# Editing a nanobody against the toxin RelE

The target is the bacterial addiction module toxin RelE.

Target sequence: MKVIVRAKAKDDIDDLFAWIAKDNSTVAIKMVVNVHAHINRLETDGLAHMGHAGTVAGTLELVVYPYIIVYKVYERREIVIISVVHGARNR

Starting nanobody, numbered sequentially along the chain: QVQLVESGGGLVQAGGSLRLSCVVSGSISSISIMGWYRQAPGKQRELVAAILSSGRQAYVDSVKGRFTISKDNAKKTVYLQMNSLKPEDTADYFCNLYTGIGGPPNVWGQGTQVTVSS

Structure prediction before any mutation:
Amino acid sequence: MKVIVRAKAKDDIDDLFAWIAKDNSTVAIKMVVNVHAHINRLETDGLAHMGHAGTVAGTLELVVYPYIIVYKVYERREIVIISVVHGARNR
Amino acid sequence: QVQLVESGGGLVQAGGSLRLSCVVSGSISSISIMGWYRQAPGKQRELVAAILSSGRQAYVDSVKGRFTISKDNAKKTVYLQMNSLKPEDTADYFCNLYTGIGGPPNVWGQGTQVTVSS
Repeated sequence: MKVIVRAKAKDDIDDLFAWIAKDNSTVAIKMVVNVHAHINRLETDGLAHMGHAGTVAGTLELVVYPYIIVYKVYERREIVIISVVHGARNR
Repeated sequence: QVQLVESGGGLVQAGGSLRLSCVVSGSISSISIMGWYRQAPGKQRELVAAILSSGRQAYVDSVKGRFTISKDNAKKTVYLQMNSLKPEDTADYFCNLYTGIGGPPNVWGQGTQVTVSS
């Protein structure tokens, strides 16, 4: 599977990084690494649908507590990362 | 394959400055984290500063206001400007690239030694 990260998702990752880094730079880096690692797992064959159905039709959600990766799987073996949101603020 | 080569280390008196460079060879993902870590003898490697592909930066408290991380995308180079150096900054400094997406997940350079004398 080929993963494409949309500009909004890149901005969301930047924002969560900046927010956490105000208090703890090491935790901020570990969280961004963890988000990247979960996105990377979607590239593995058979794991593209491991997220649960999202609140928006046609999307999937992968939890990286306390954040949620919102993504979509396309028939051309592409995965688009749409956003990364905080679970408490969007549930 | 991706490789990282650090340079710019050396011996400097307390209060002095050094600029470290990390040159990246190979392809870099559009979403990546680059950072500087350091390891003093007998201690664990610790984060110093990091920069996202977007340009967002983070620093550990012990270096805030003294160190600046930056990058030059055209030269595929990440820098660490170290001002107001202290003896406790003495360590091997390592460049790190983490992408996890479409590329090698965790790449380290060989390190460059910084020694700060009293």

Every structure and every verdict on binding below comes from computation, and none has been measured in an experiment.

## Variant 1: positions 33 and 101

The nanobody takes aspartate in place of Ile33 in CDR1 and tyrosine in place of Ile101 in CDR3. Ile33 rests against the target's Val32, Val33 and His36, and Ile101 against its Val3 and Ile39. The pair is predicted to be very harmful, so the starting sequence remains the working design.

The variant cannot be placed reliably on RelE, leaving its contacts unknown. A charge on a hydrophobic patch or an oversized ring could each be responsible.

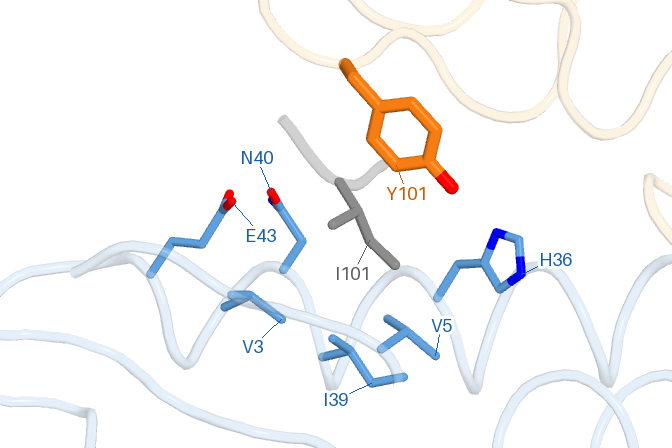
Tyrosine in place of Ile101, laid onto the earlier design's pose near RelE's Val3 and Ile39, with the old side chain gray, the new one orange and target residues blue. Dashes in these pictures mark polar contacts in a single prediction; the text follows the consensus of the predictions, so the two can differ.

## Variant 2: position 54

In CDR2, aspartate goes in place of Ser54, which hydrogen bonds to the target's Asp14. The predicted effect is strongly negative, and the edit is dropped.

No dependable binding geometry emerges. Repulsion is the likely cause, since a neutral hydrogen-bond partner becomes a carboxylate facing another carboxylate.

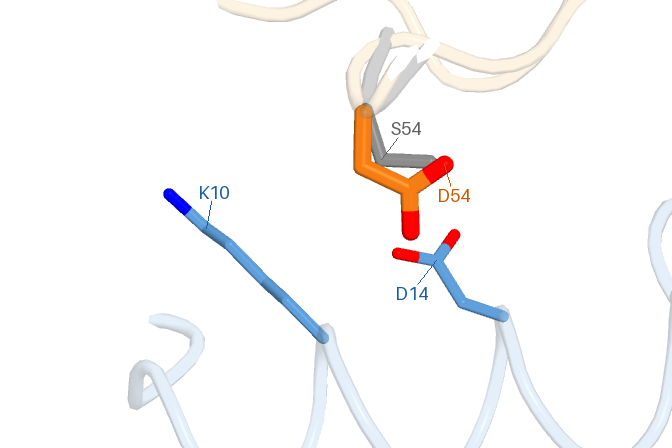
Aspartate in place of Ser54, overlaid on the earlier design's pose beside RelE's Lys10 and Asp14.

## Variant 3: position 52

This variant has phenylalanine in place of Leu52, a CDR2 residue lying against the target's Asp14 and Phe17. It is predicted to diminish binding sharply, so leucine stays.

The modelled complex is too uncertain to read. Both side chains are hydrophobic, which suggests that the trouble lies in the ring's size or shape.

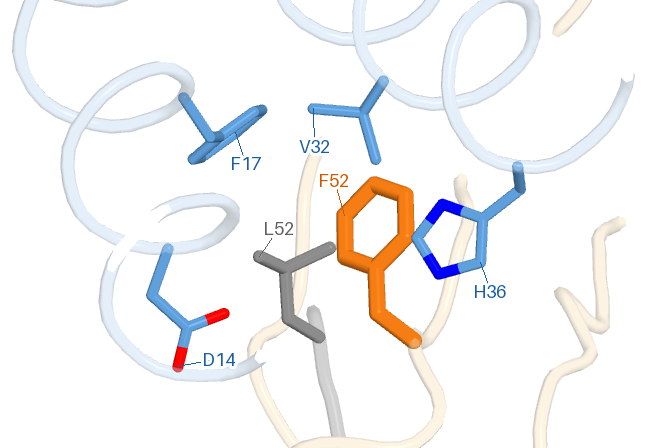
Phenylalanine in place of Leu52, with RelE's Asp14, Phe17, Val32 and His36.

## Variant 4: positions 58 and 98

Proline in place of Ala58 in CDR2 comes with arginine in place of Tyr98 in CDR3. The alanine touches the target's Phe17, and the tyrosine its Val33 and His36. Together the edits are predicted to be very harmful, and neither is kept.

The nanobody has no convincing position on RelE. Proline may distort the backbone, or arginine may sit poorly on a partly nonpolar surface.

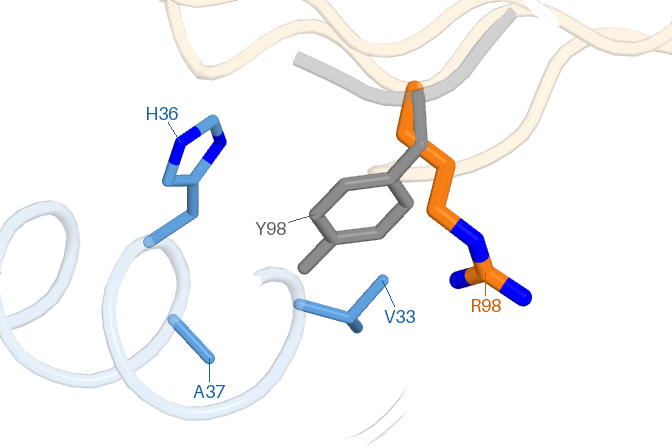
Arginine in place of Tyr98, laid onto the earlier design's pose near RelE's Val33, His36 and Ala37.

## Variant 5: positions 30 and 31

CDR1 receives asparagine in place of Ser30, which grazes the target's Lys10, and methionine in place of Ile31, which meets its Val5, Lys10 and His36. The pair is predicted to be harmless but brings no gain, so the working design stands.

Asn30 remains peripheral. Met31 keeps isoleucine's partners and adds a backbone hydrogen bond to His36, while the nanobody's Leu52 loses contact with the target's Asp14. These small changes may cancel.

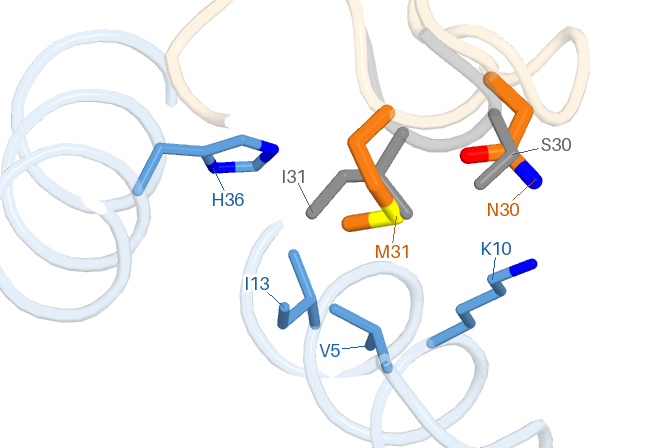
Asparagine in place of Ser30 and methionine in place of Ile31, with RelE's Val5, Lys10 and His36.

## Variant 6: position 99

The edit is glutamine in place of Thr99, a CDR3 residue that only brushes the target's His36. It is predicted to boost binding and enters the working design.

The backbones of Gln99 and neighboring Gly100 now hydrogen bond to the target's Asn40, and that of the nanobody's Ser32 to His36. Some contacts go, including the salt bridge from the nanobody's Arg56 to the target's Asp15. Because the new bonds use main-chain atoms, glutamine probably helps by changing how the loop lies.

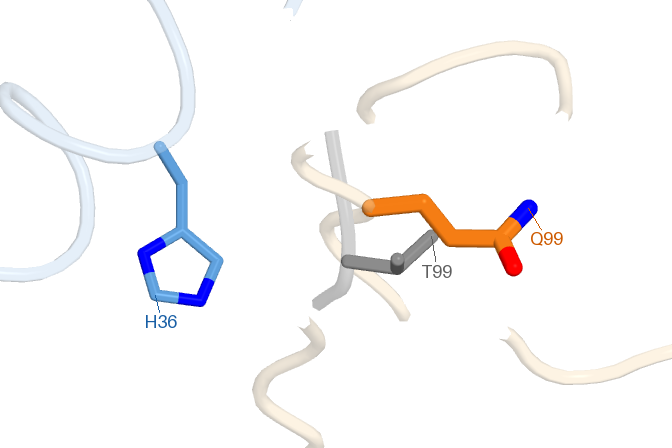
Glutamine in place of Thr99, beside RelE's His36.

## Variant 7: positions 50 and 101

Methionine goes in place of Ala50 in CDR2, and asparagine in place of Ile101. Ala50 touches the target's Ile29, while Ile101 now lies on its Val3 and Val5. The predicted effect is strongly negative, and both edits are discarded.

Met50 reaches the target's Phe17 as well as Ile29. Asn101 hydrogen bonds to the backbone of Val3 but leaves Val5, and the nanobody's Gly103 and Pro105 lose hold of the target's Asn40. Added bulk at 50 or polarity at 101 may displace CDR3.

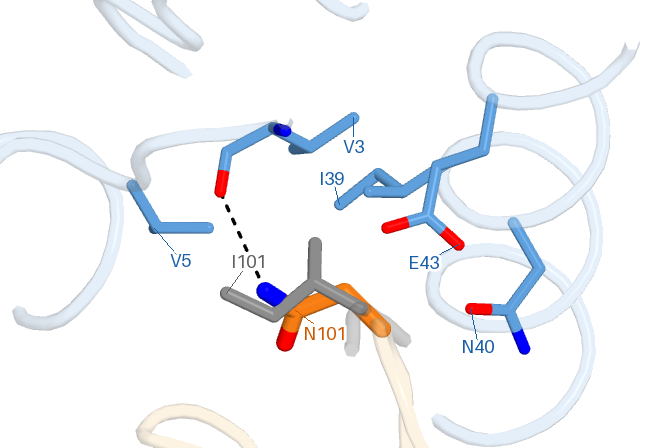
Asparagine in place of Ile101, with RelE's Val3, Val5 and Asn40.

## Variant 8: positions 98 and 105

CDR3 takes asparagine in place of Tyr98 and lysine in place of Pro105. The tyrosine covers the target's Val33, His36 and Ala37, and the proline leans on its Asn40. This combination is predicted to be helpful, and both edits are carried forward.

Asn98 stays against Val33 and hydrogen bonds to His36. Lys105 keeps the Asn40 contact, adds a hydrogen bond there and forms a salt bridge with the target's Glu43. Polar partners seem to suit this stretch of helix, though neither edit can be credited alone.

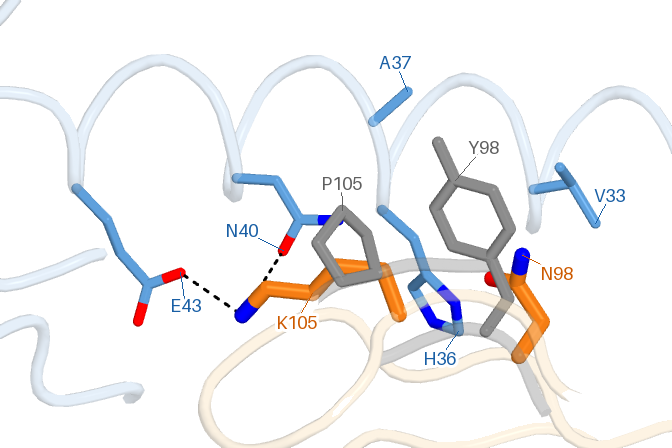
Asparagine in place of Tyr98 and lysine in place of Pro105, with RelE's Val33, His36, Asn40 and Glu43.

## Variant 9: position 100

Here alanine stands in place of Gly100, which skims the target's His36, Ile39, Asn40 and Glu43 from CDR3. The predicted effect is neutral, and the working design keeps glycine.

Ala100 settles against His36 and Ile39, and its backbone bonds to Asn40. However, the nanobody's Gln99 and Gly102 lose their backbone bonds to Asn40 and Glu43, which plausibly offsets the gain.

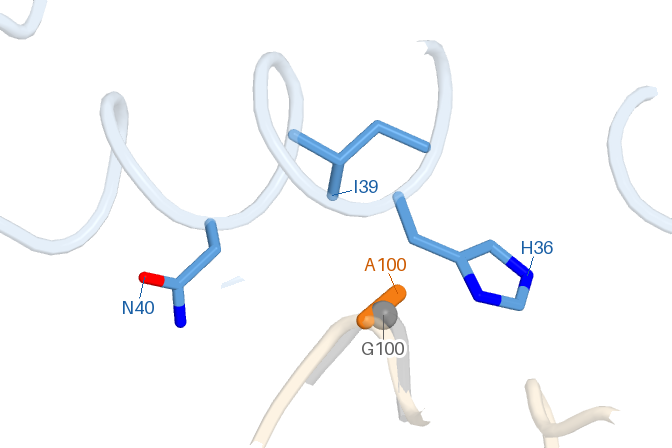
Alanine in place of Gly100, with RelE's His36, Ile39 and Asn40.

## Variant 10: positions 32 and 59

Leucine in place of Ser32 in CDR1 is paired with isoleucine in place of Tyr59 in CDR2. Ser32 hardly reaches the target's His36, and Tyr59 bonds through its backbone to the target's Ser25. The variant is predicted to diminish binding greatly and is set aside.

Ile59 preserves the backbone bond, and Leu32 presses on the target's Val32 and His36. Yet the nanobody's Ser30 and Ile31 let go of the target's Lys10, and Ile31 of Val5 too, so leucine may be levering CDR1 away.

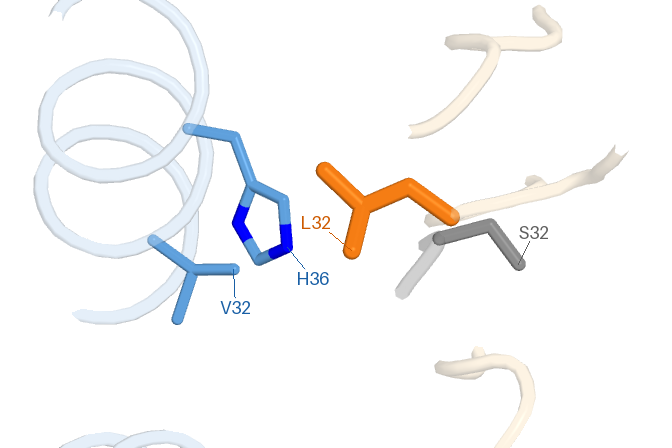
Leucine in place of Ser32, beside RelE's Val32 and His36.

## Variant 11: positions 33 and 100

The edits are phenylalanine in place of Ile33 and histidine in place of Gly100. Ile33 now nestles among the target's Phe17, Ile29, Val32 and His36, while Gly100 lightly touches the helix from His36 to Glu43. The pair is predicted to be very harmful and is not adopted.

Phe33 contacts only the target's Val33. His100 meets its Val5, His36 and Ile39 and hydrogen bonds to His36, but the nanobody's Ser30 and Ile31 again lose their grip. One or both rings probably crowd CDR1.

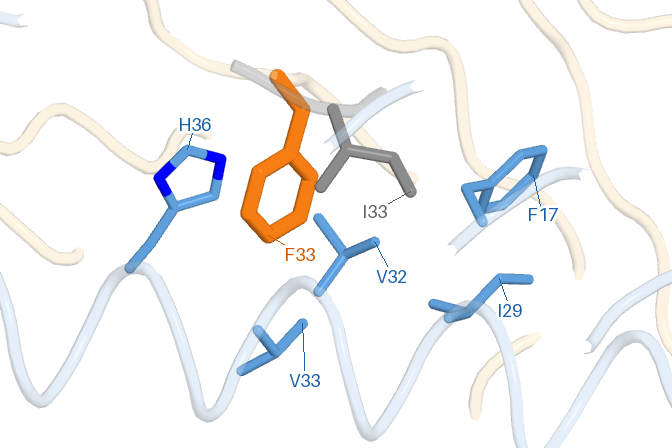
Phenylalanine in place of Ile33, with RelE's Phe17, Ile29, Val32, Val33 and His36.

## Variant 12: position 101

Valine in place of Ile101 shortens the CDR3 side chain that lies on the target's Val3 and Val5. The edit is predicted to be harmless, with no advantage, and is not taken up.

Val101 holds Val3 but no longer reaches Val5, suggesting that the Val5 contact from this position contributes little.

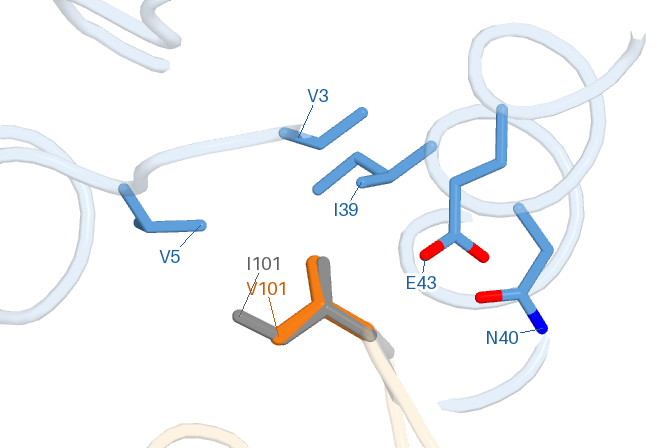
Valine in place of Ile101, near RelE's Val3, Val5 and Ile39.

## Variant 13: positions 32 and 102

This variant carries glycine in place of Ser32, at the fringe of the target's His36, and isoleucine in place of Gly102, a CDR3 residue whose backbone bonds to the target's Glu43. Its predicted effect is strongly negative, leaving the working design unchanged.

Gly32 makes no stable contact, and Ile102 trades the Glu43 bond for contact with the target's Arg41. The nanobody's Ile33 loses the target's Phe17 and Ile29, and Asn98 its bond to His36. A branched residue at 102 may forbid a turn that glycine allows, although a looser CDR1 could also contribute.

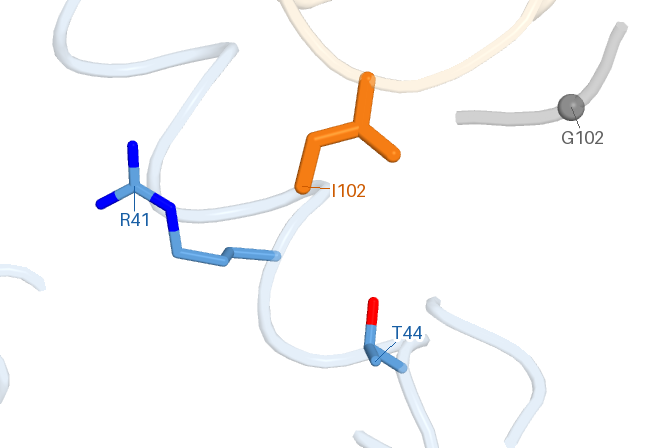
Isoleucine in place of Gly102, with the old binder laid onto the new pose near RelE's Arg41 and Thr44.

## Variant 14: positions 58 and 99

Leucine goes in place of Ala58, which touches the target's Phe17, and aspartate in place of Gln99, whose backbone bonds to its Asn40. These edits are predicted to diminish binding severely, and neither is retained.

Leu58 spreads over the target's Phe17, Ser25 and Ile29, while the nanobody's Leu47 loses Ser25 and Thr26 of RelE, and Ala50 loses Ile29. Asp99 makes only glancing contact. Leucine may wedge its neighbors off the surface, and aspartate may undo the CDR3 arrangement.

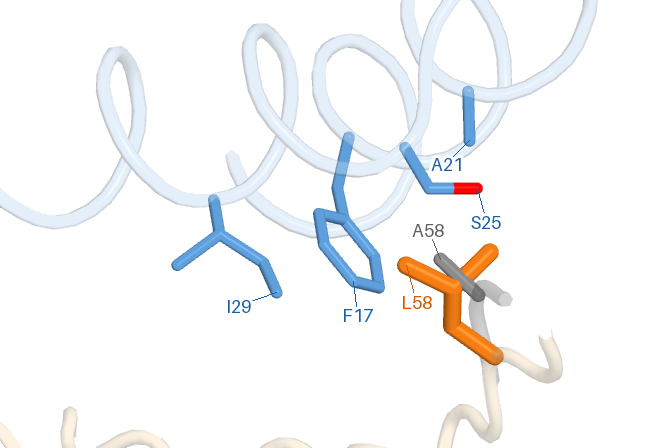
Leucine in place of Ala58, with RelE's Phe17, Ala21, Ser25 and Ile29.

## Variant 15: position 57

CDR2 receives threonine in place of Gln57, which just grazes the target's Phe17. Predicted binding is essentially unchanged, so glutamine remains.

Thr57 is equally marginal, and the side chain here probably does little at the interface.

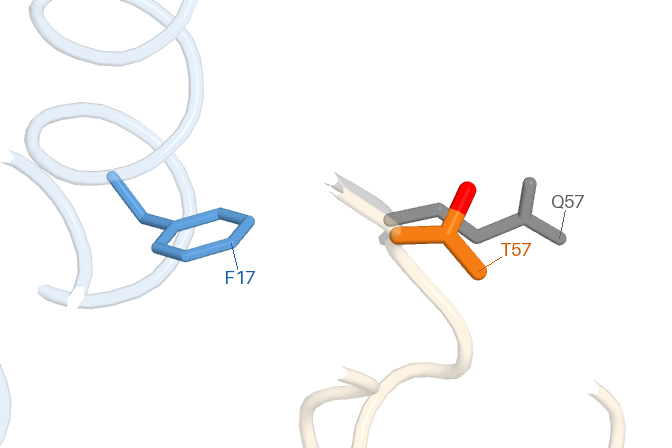
Threonine in place of Gln57, beside RelE's Phe17.

## Variant 16: positions 30 and 56

Leucine appears both in place of Ser30 and in place of Arg56. Ser30 now hydrogen bonds to the target's Lys10. Arg56, in CDR2, lies along its Asp14, Phe17 and Ala18 and again forms a salt bridge with Asp15. The pair is predicted to be harmless, though no improvement, and is left out.

Leu30 only brushes Lys10, and Leu56 keeps contact with Asp14 and Phe17. The lost polar interactions seem to be worth little, perhaps because water competes for them.

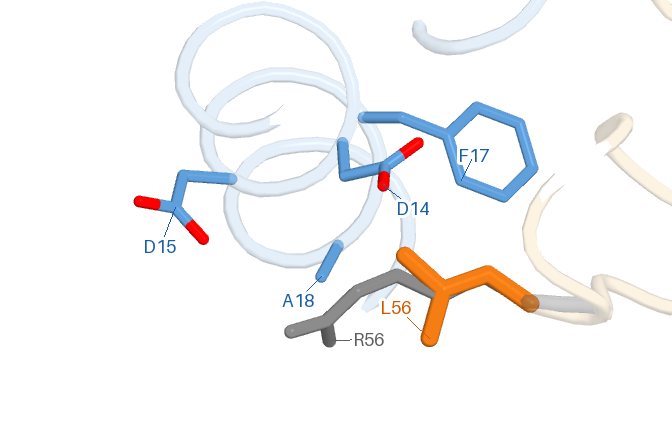
Leucine in place of Arg56, with RelE's Asp14, Asp15, Phe17 and Ala18.

## Variant 17: positions 100 and 101

Alanine in place of Gly100 returns, now with leucine in place of Ile101. The glycine skims the target's helix around Ile39, and the isoleucine rests on its Val3 and Val5. The predicted effect is positive, and both edits join the working design.

Ala100 fits against the target's His36 and Ile39. Leu101 touches its Val3, Ile39 and Glu43 and makes a backbone bond to Asn40, although the nanobody's Gly102 loses its bond to Glu43. Alanine alone is neutral on the same background, so the gain appears to need leucine, whose shape may fit the helix better. Whether leucine needs alanine is untested.

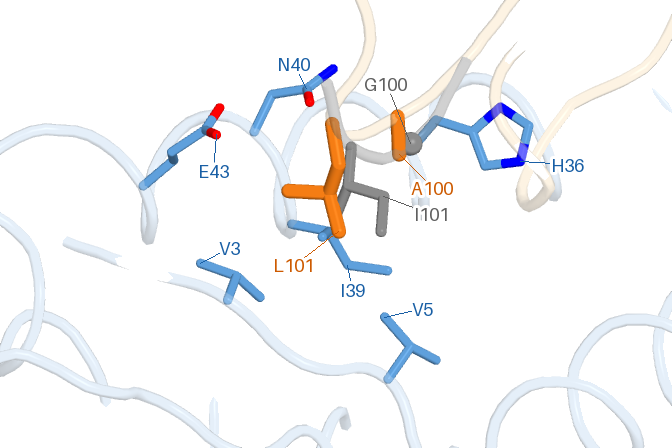
Alanine in place of Gly100 and leucine in place of Ile101, with RelE's Val3, His36, Ile39, Asn40 and Glu43.

## Variant 18: positions 57 and 98

Leucine in place of Gln57 accompanies serine in place of Asn98. Gln57 sits at the edge of the target's Phe17, while Asn98 touches its Val33 and hydrogen bonds to His36. The variant is predicted to be harmful and is dropped.

Leu57 stays peripheral, and Ser98 scarcely reaches either partner. The nanobody's Ser30, Ile33 and Leu52 also lose contacts. The likelier cause is that serine is too short, though the edits are not tested separately.

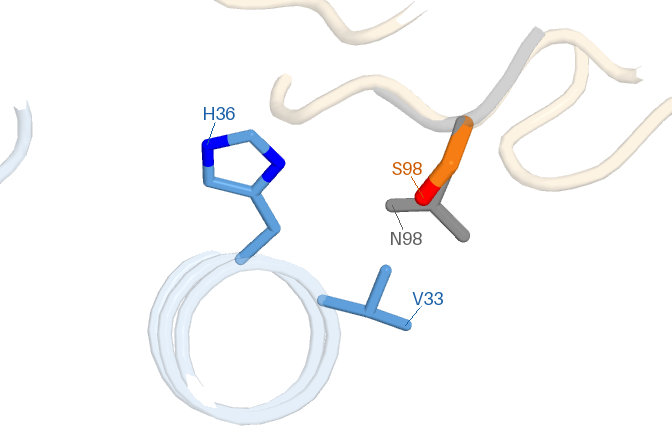
Serine in place of Asn98, with RelE's Val33 and His36.

## Variant 19: position 56

Threonine goes in place of Arg56, which in the working design lies against the target's Phe17 and Ala18. The predicted effect is neutral, so arginine stays.

Thr56 touches the target's Asp14 and Phe17 and hydrogen bonds to Asp14. As with leucine, the position seems tolerant, perhaps because each side chain still covers Phe17.

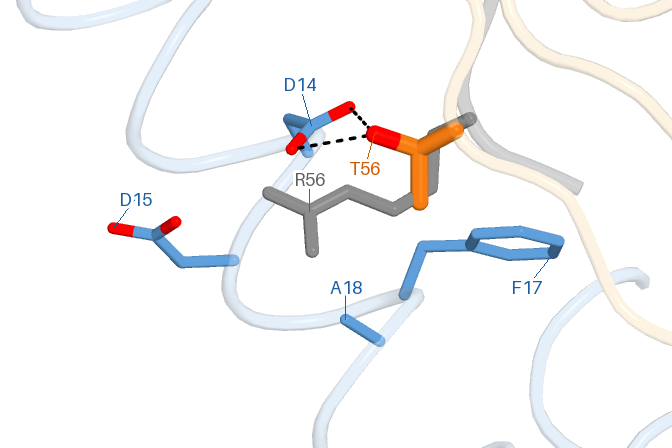
Threonine in place of Arg56, with RelE's Asp14, Asp15, Phe17 and Ala18.

## The final design and what RelE favors

The best design overall is variant 17, which differs from the start by Asn98, Gln99, Ala100, Leu101 and Lys105, all in CDR3. It is predicted to bind far better than the starting nanobody, and its interface is modelled with confidence.

Final sequence: QVQLVESGGGLVQAGGSLRLSCVVSGSISSISIMGWYRQAPGKQRELVAAILSSGRQAYVDSVKGRFTISKDNAKKTVYLQMNSLKPEDTADYFCNLNQALGGPKNVWGQGTQVTVSS

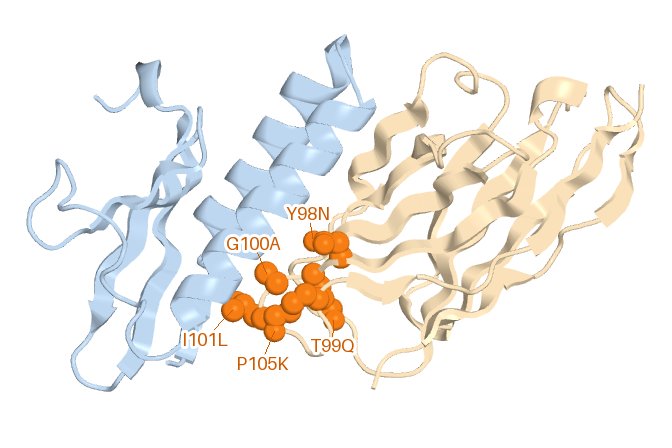
The whole final complex, with RelE pale blue, the nanobody pale orange and the side chains that differ from the start as orange spheres.

The predictions favor compact aliphatic side chains over the target's Phe17, Ile29 and Val32, supplied by the nanobody's Ile33, Ala50, Leu52, Ala58 and framework Leu47. Around that core, they favor a neutral hydrogen-bond donor at 54, facing the target's Asp14, and a hydrophobic residue at 31, against its Val5 and Lys10.

In CDR3, they favor a close fit to the target's helix from Val33 to Glu43: asparagine at 98 to reach His36, a backbone that bonds to Asn40 at 99 and 101, a small residue at 100 and leucine at 101. Lysine suits 105, although its salt bridge is absent from the final model. Nanobody positions 30, 56 and 57 appear tolerant.

The predictions argue against an acid at 54 and an aromatic ring at 52. Less certainly, since the evidence comes from paired edits, they discourage charge or a ring at 33 and extra bulk at 32, 50, 58, 100 and 102. Against this surface, a larger side chain often gains modelled contacts of its own while its neighbors lose theirs.